The target is Cu-Zn superoxide dismutase: MVKAVAVVRGDSTVKGIVTFEQASESEPTTVSWEISGNDPNALRGFHIHQFGDNTNGCTSAGPHFNPFGKNHGAPEDSERHVGDLGNITTDANGVAKGAKQDSLIKLFGENSILGRTVVVHSGTDDLGKGGHPDSLKTGNAGGRPACGVIGFSS

The starting binder is a nanobody, numbered sequentially along its chain: QVQLQESGGGLVQAGGSLRLSCAASGSISSLLLVGWYRQAPGKQRELVAHSFRGSSTEYADSVKGRFTISRDNAKNTVYLQMNSLKPEDTAVYYCNAARKTSGGKEYKYWGQGTQVTVSS

All structures and binding outcomes here are computed predictions, untested by experiment.

Do Phe52→Ala and Ser56→Ile make the starting binder's association with the target less stable? Yes, the predicted association becomes far less stable. In the binder's CDR2, Phe52 rests against target Leu43 and Leu127, while Ser56 hydrogen-bonds to target Lys129. The variant cannot be placed reliably. Losing either the ring's hydrophobic cover or the hydroxyl could contribute. The starting design remains the incumbent, the best so far.

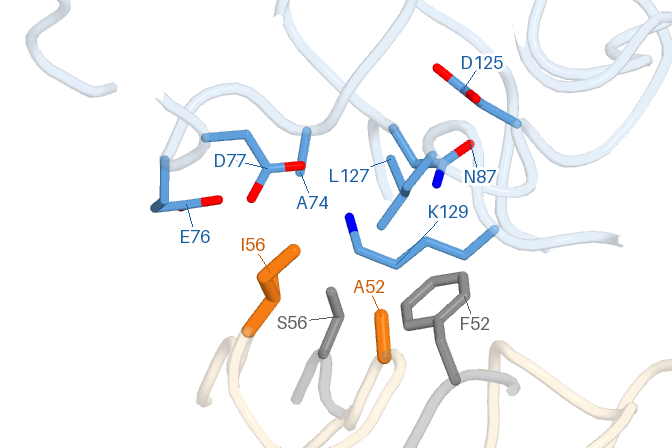
Phe52→Ala and Ser56→Ile near target Leu127 and Lys129, with old side chains gray, new ones orange and target residues blue. These views use one predicted model apiece and draw its polar contacts as dashes; the discussion ignores those that don't recur across predictions.

Do Leu32→Phe, Leu33→Met, Lys100→Trp and Ser102→Gln improve binding? No, predicted binding is far worse. In CDR1, Leu32 lies against target Thr124 and Asp126, and Leu33 against target Leu43. In CDR3, Lys100 hydrogen-bonds to the target backbone at Thr124 and Asn140, and Ser102 grazes target His132. No dependable pose emerges, perhaps because bulkier side chains crowd this patch.

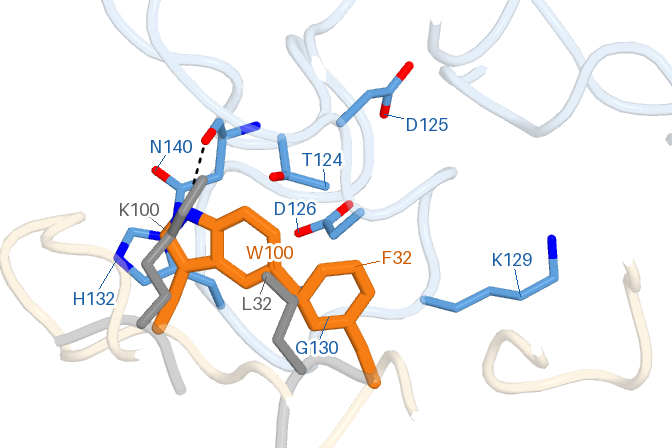
Lys100→Trp and Leu32→Phe near target Thr124, Asp126 and Asn140.

Which binds more strongly, the incumbent or a variant with Lys100→Gln and Ser102→Phe? The incumbent does, by a wide predicted margin. The variant has no reliable placement even with CDR1 intact. Glutamine is shorter than lysine and uncharged, so it may engage the target backbone poorly, though the new ring at binder position 102 could also interfere.

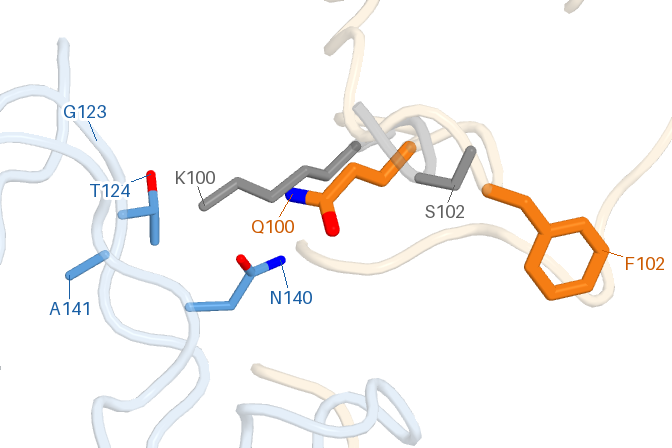
Lys100→Gln and Ser102→Phe overlaid on the incumbent's pose, near target Thr124 and Asn140.

Would a variant with Leu33→Val and Arg53→Lys outcompete the incumbent? Yes, it is predicted to, and both mutations carry forward. The smaller Val33 still meets target Leu43, and Lys53 keeps the hydrogen bond to the backbone of target Gly130. Binder Ser56 switches its hydrogen bond from target Lys129 to Glu76, and binder Glu106 stops packing against target Gly123. These modest shifts do not clearly explain the gain.

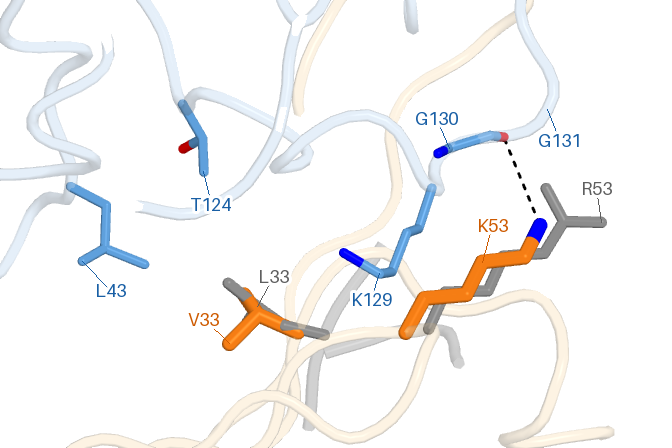
Arg53→Lys and Leu33→Val near target Leu43 and Gly130.

Do His50→Ser and Gly54→Ser make the association less stable? Yes, the modelled complex is much less stable. In CDR2, His50 packs against target Leu43, which the short serine hardly reaches. Binder Ser54 gains packing against target Lys129, and binder Glu106 forms a salt bridge with target Arg44. Uncovering the hydrophobic Leu43 plausibly costs more than these additions return.

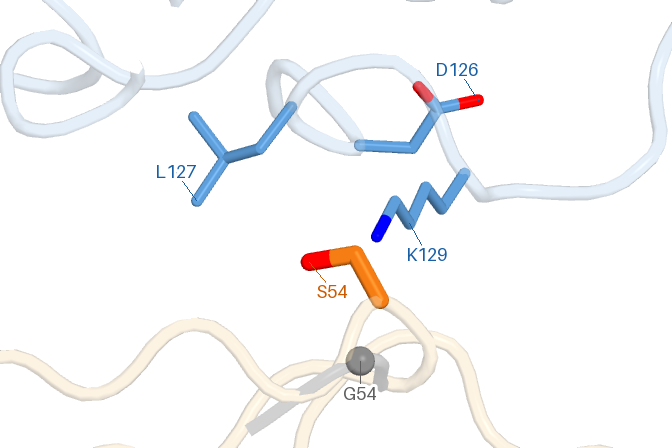
Gly54→Ser near target Asp126, Leu127 and Lys129.

Do Lys53→Glu, Gly54→Asp, Lys100→Arg and Lys108→Ser make the nanobody bind better? No, computed binding falls sharply, leaving no trustworthy pose. The binder's lysines at 53, 100 and 108 all hydrogen-bond to target backbone: the first at Gly130, the second at Thr124 and Asn140, the third at Asn41. Glutamate cannot donate such a bond, serine is short and arginine has a different shape, so several causes are possible.

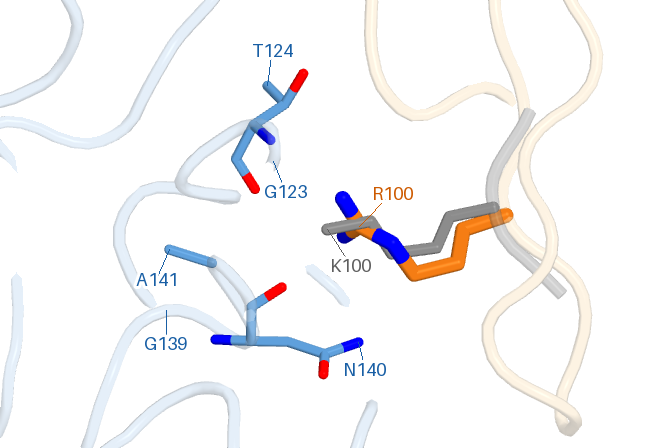
Lys100→Arg overlaid on the incumbent's pose, near target Thr124 and Asn140.

How does a variant with Val33→Phe and Lys108→Ile rank against the incumbent? The incumbent is predicted to bind more strongly. Binder Phe33 reaches target Thr124 as well as Leu43, while Ile108 gives up lysine's backbone bond to target Asn41 and its packing against Ala42. Either the ring fits awkwardly or the second mutation outweighs it; this trial cannot separate the two.

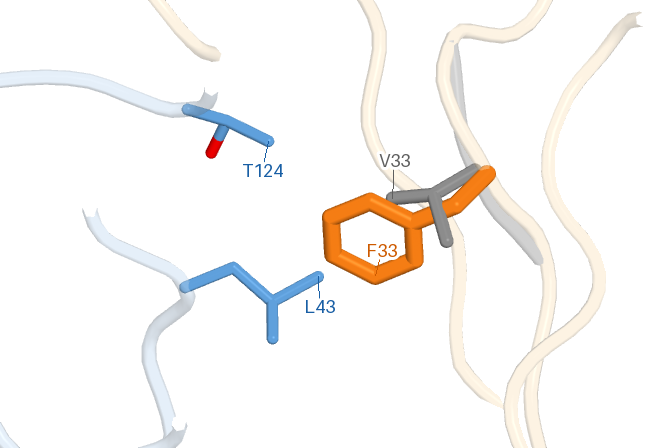
Val33→Phe near target Leu43 and Thr124.

Would a variant with Ala98→Leu and Lys108→Asn outcompete the incumbent? Yes, the prediction suggests so, and it becomes the incumbent. In CDR3, Ala98 has no lasting target contact, whereas the longer leucine packs against target Thr124. Binder Glu58 also gains a hydrogen bond to target Thr89. Asn108 lets go of target Asn41 and Ala42, so those contacts appear dispensable here, perhaps offset by the new packing.

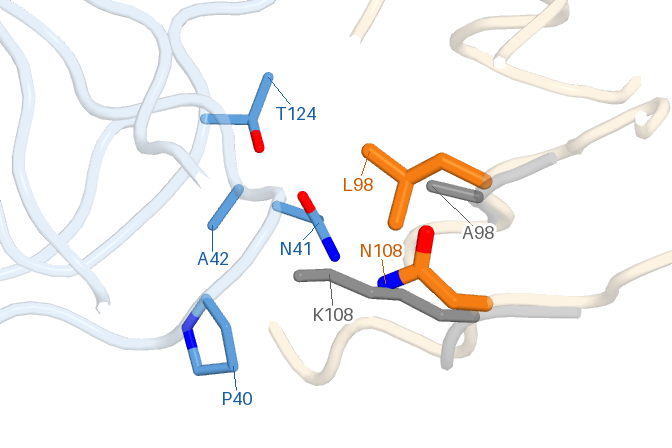
Lys108→Asn and Ala98→Leu near target Asn41, Ala42 and Thr124.

Do Lys53→Gly, Ser56→Asp, Leu98→Ile and Lys100→Ile destabilize the association? Yes, predicted stability drops steeply. Binder Asp56 forms a salt bridge with target Lys129, but puts negative charge beside target Glu76 and Asp77, where serine offered Glu76 a hydrogen bond. Ile100 packs against target Thr124 and makes a backbone bond to His132, yet loses lysine's bonds. Ile98 gives up the Thr124 packing, and binder position 53 stays marginal. Repulsion and lost contacts probably add up.

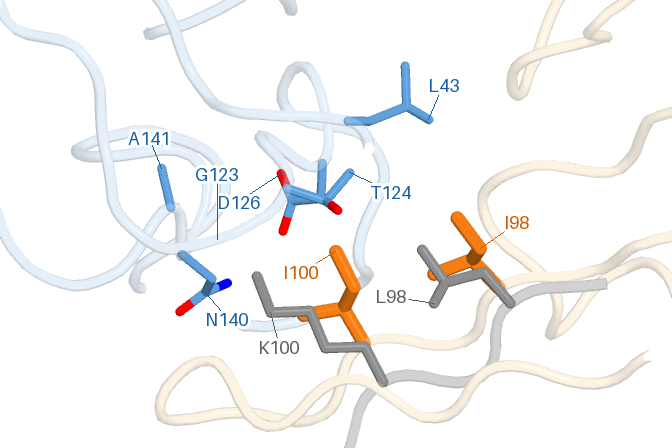
Lys100→Ile and Leu98→Ile near target Leu43, Thr124 and Asn140.

Do Leu32→Arg and Thr101→Asn improve binding? No, the variant is expected to bind far worse, and its position on the target is uncertain. Arginine might seem a good partner for target Asp126, but its long, charged side chain may not fit where Leu32 lies against that residue and Thr124. Binder Thr101 only brushes target Asn140, although its mutation could alter CDR3's shape.

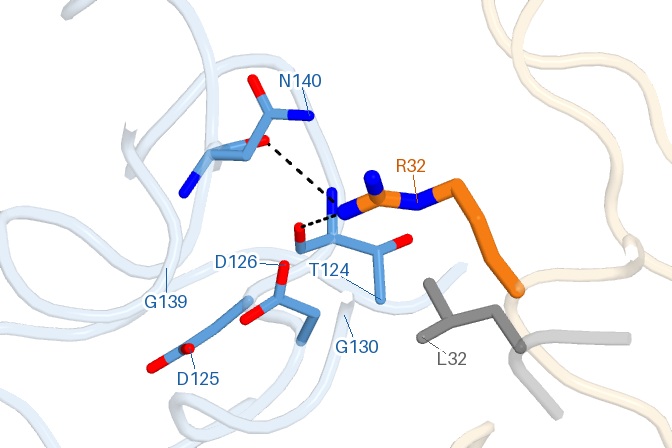
Leu32→Arg near target Thr124 and Asp126.

Which binds more strongly, the incumbent or a variant with Leu98→Val and Ser102→Val? The prediction favors the incumbent. Binder position 102 keeps its backbone hydrogen bond to target His132, but the shorter Val98 scarcely reaches target Thr124, and binder Glu58 loses its bond to target Thr89. New packing by binder Glu106 and Trp110 does not compensate, suggesting that reach matters at position 98.

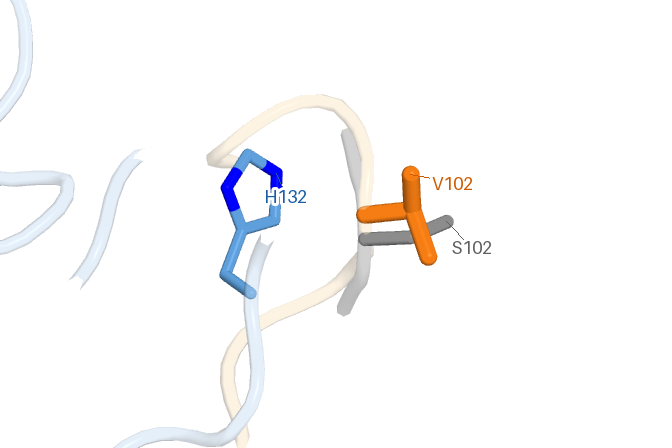
Ser102→Val near target His132.

Would a variant with Leu32→Tyr and Lys100→Leu outcompete the incumbent? No, it is predicted to lose heavily, with no convincing bound arrangement. A leucine side chain cannot reproduce Lys100's hydrogen bonds to the target backbone, and tyrosine may be too bulky beside target Thr124 and Asp126.

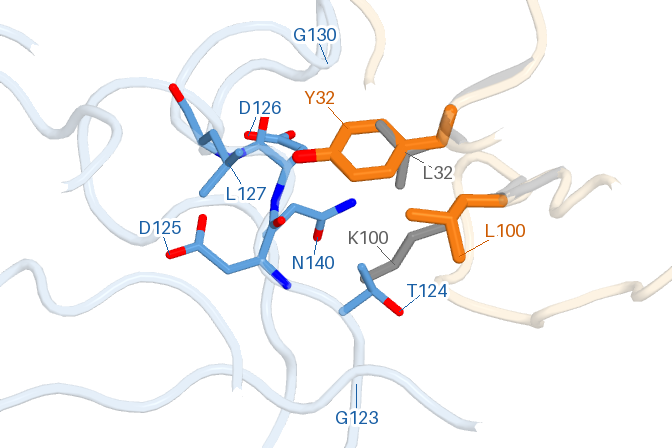
Leu32→Tyr and Lys100→Leu overlaid on the incumbent's pose, near target Thr124, Asp126 and Asn140.

Do Leu32→Pro and Phe52→Tyr make the association less stable? No, computed stability is about the same, and the incumbent stays. Pro32 loses contact with target Thr124 and Asp126. Tyr52 still lies against target Leu127 and trades Leu43 packing for a hydrogen bond to target Asn87. Elsewhere, binder Glu106 gains packing against target Gly123, while binder Glu58 loses its bond to target Thr89. Gains and losses may cancel.

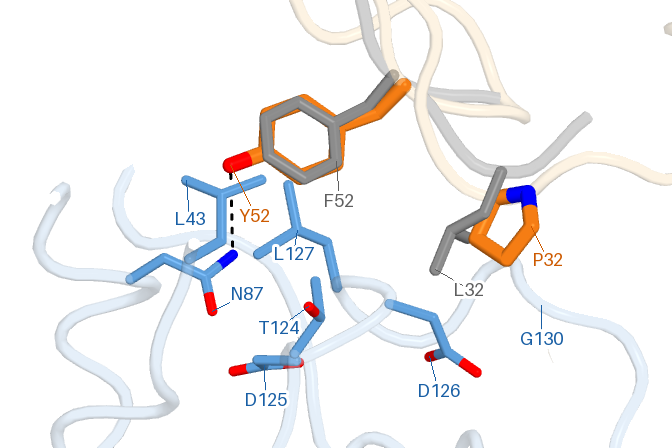
Phe52→Tyr and Leu32→Pro near target Asn87, Thr124 and Leu127.

Do Gly54→Ala and Lys100→Tyr make the nanobody bind better? No, modelled binding is much weaker, and no pose is credible. Tyrosine lacks the flexible, charged tip that suits the backbone oxygens of target Thr124 and Asn140. Binder Gly54 only skims target Lys129, but its flexibility could matter to CDR2, so blame remains unassigned.

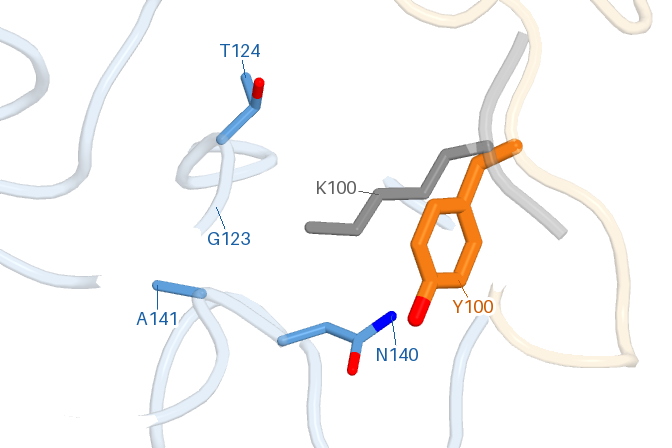
Lys100→Tyr overlaid on the incumbent's pose, near target Thr124 and Asn140.

How does a variant with Phe52→Lys and Glu106→Tyr rank against the incumbent? The incumbent is predicted to be far stronger. The variant, which cannot be positioned with confidence, replaces the ring covering target Leu43 and Leu127 with a charged side chain. It also removes the CDR3 glutamate that hydrogen-bonds to both the backbone and side chain of target Thr124. Either mismatch could be costly.

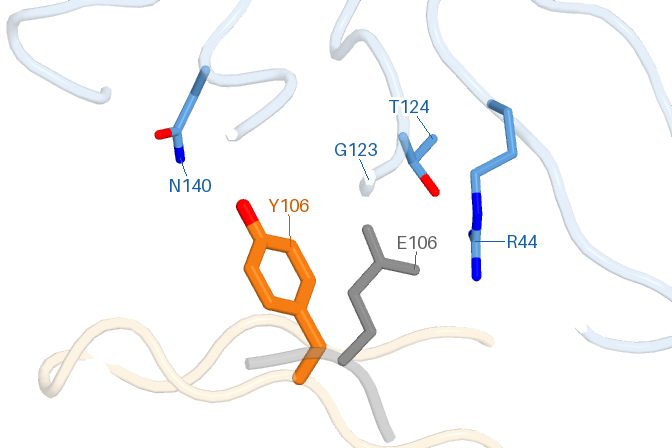
Glu106→Tyr overlaid on the incumbent's pose, near target Arg44 and Thr124.

Would a variant with Leu32→Ser and Lys100→Leu outcompete the incumbent? No, it is expected to fall far behind, again without a reliable pose. Binder Leu100 now fares poorly alongside both a large and a small residue at position 32. That points toward the missing lysine bonds, without proving the case.

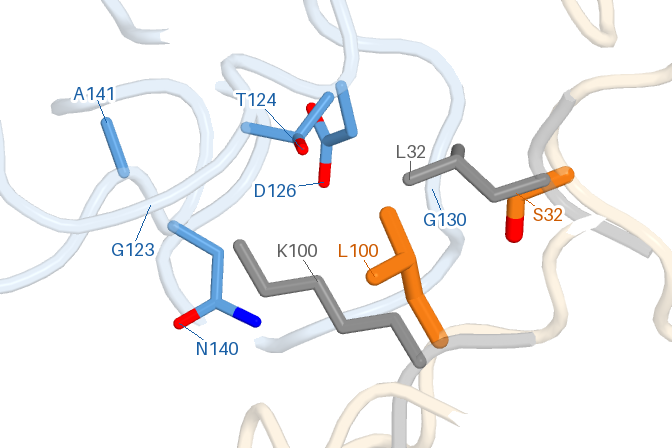
Lys100→Leu and Leu32→Ser overlaid on the incumbent's pose, near target Thr124, Asp126 and Asn140.

Do Val34→Met, Lys53→Arg, Ser55→Gly and Glu58→Asp make the association less stable? No, it becomes more stable in the prediction, and all four carry forward. Binder Lys53 by now only grazes target Lys129 and Gly130, whereas arginine restores the hydrogen bond to the Gly130 backbone. The shorter Asp58 loses the bond to target Thr89. Binder positions 34 and 55 make no persistent target contact before or after, so any effect from them is presumably indirect.

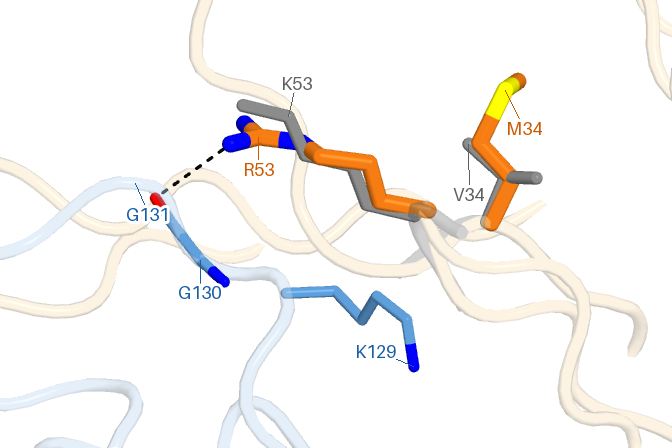
Lys53→Arg and Val34→Met, with target Lys129, Gly130 and Gly131.

Do Leu32→Gly and Gly104→Phe improve binding? No, predicted binding is far worse. In CDR3, Gly104 lightly touches target Asn140, and phenylalanine instead packs against target Ser122. However, Gly32 abandons target Thr124 and Asp126, and binder Ser102 loses its backbone bond to target His132. Since the Pro32 variant tolerates losing the same packing, altered loop shape may contribute here.

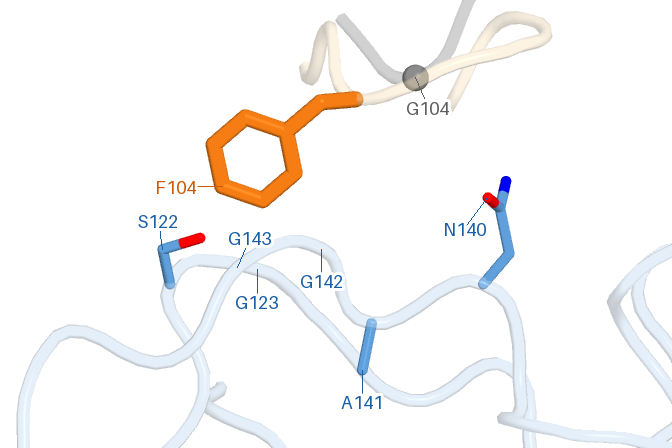
Gly104→Phe near target Ser122 and Asn140.

The best design overall carries Leu33→Val, Val34→Met, Ser55→Gly, Glu58→Asp, Ala98→Leu and Lys108→Asn, with Arg53 restored. Its interface is confidently modelled, and it is predicted to bind far better than the start: QVQLQESGGGLVQAGGSLRLSCAASGSISSLLVMGWYRQAPGKQRELVAHSFRGGSTDYADSVKGRFTISRDNAKNTVYLQMNSLKPEDTAVYYCNALRKTSGGKEYNYWGQGTQVTVSS

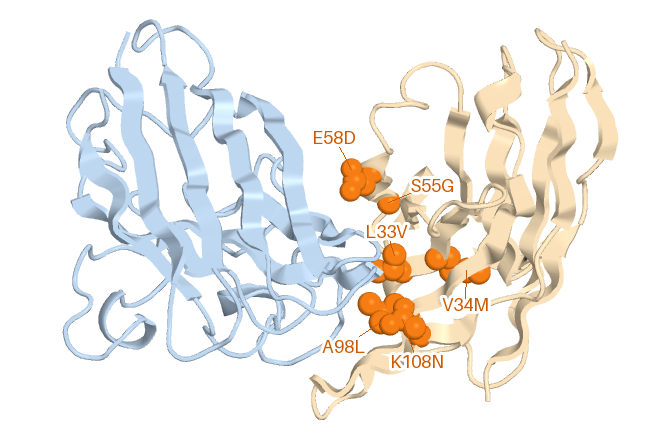
The whole final complex, with the target pale blue, the binder pale orange and side chains that differ from the start as orange spheres.

The predictions favor a binder that hydrogen-bonds to the target's loop backbone and covers its exposed leucines. Binder Lys100 bonds to target Thr124 and Asn140, Glu106 to Thr124, Arg53 to Gly130 and Ser102 to His132. Binder Val33, His50 and an aromatic residue at 52 cover the patch formed by target Leu43 and Leu127, while leucines at 32 and 98 pack against target Thr124. A small, neutral donor such as binder Ser56 suits target Glu76. The framework's Tyr37, Gln44 and Leu47 add contacts but remain untested.

The predictions disfavor replacing Lys100, shrinking His50 or Leu98, removing the ring at 52, and placing negative charge beside target Glu76 and Asp77. Because every trial combines mutations, each of these preferences is an inference, but together they favor adding packing while keeping the hydrogen bonds around target Thr124 intact.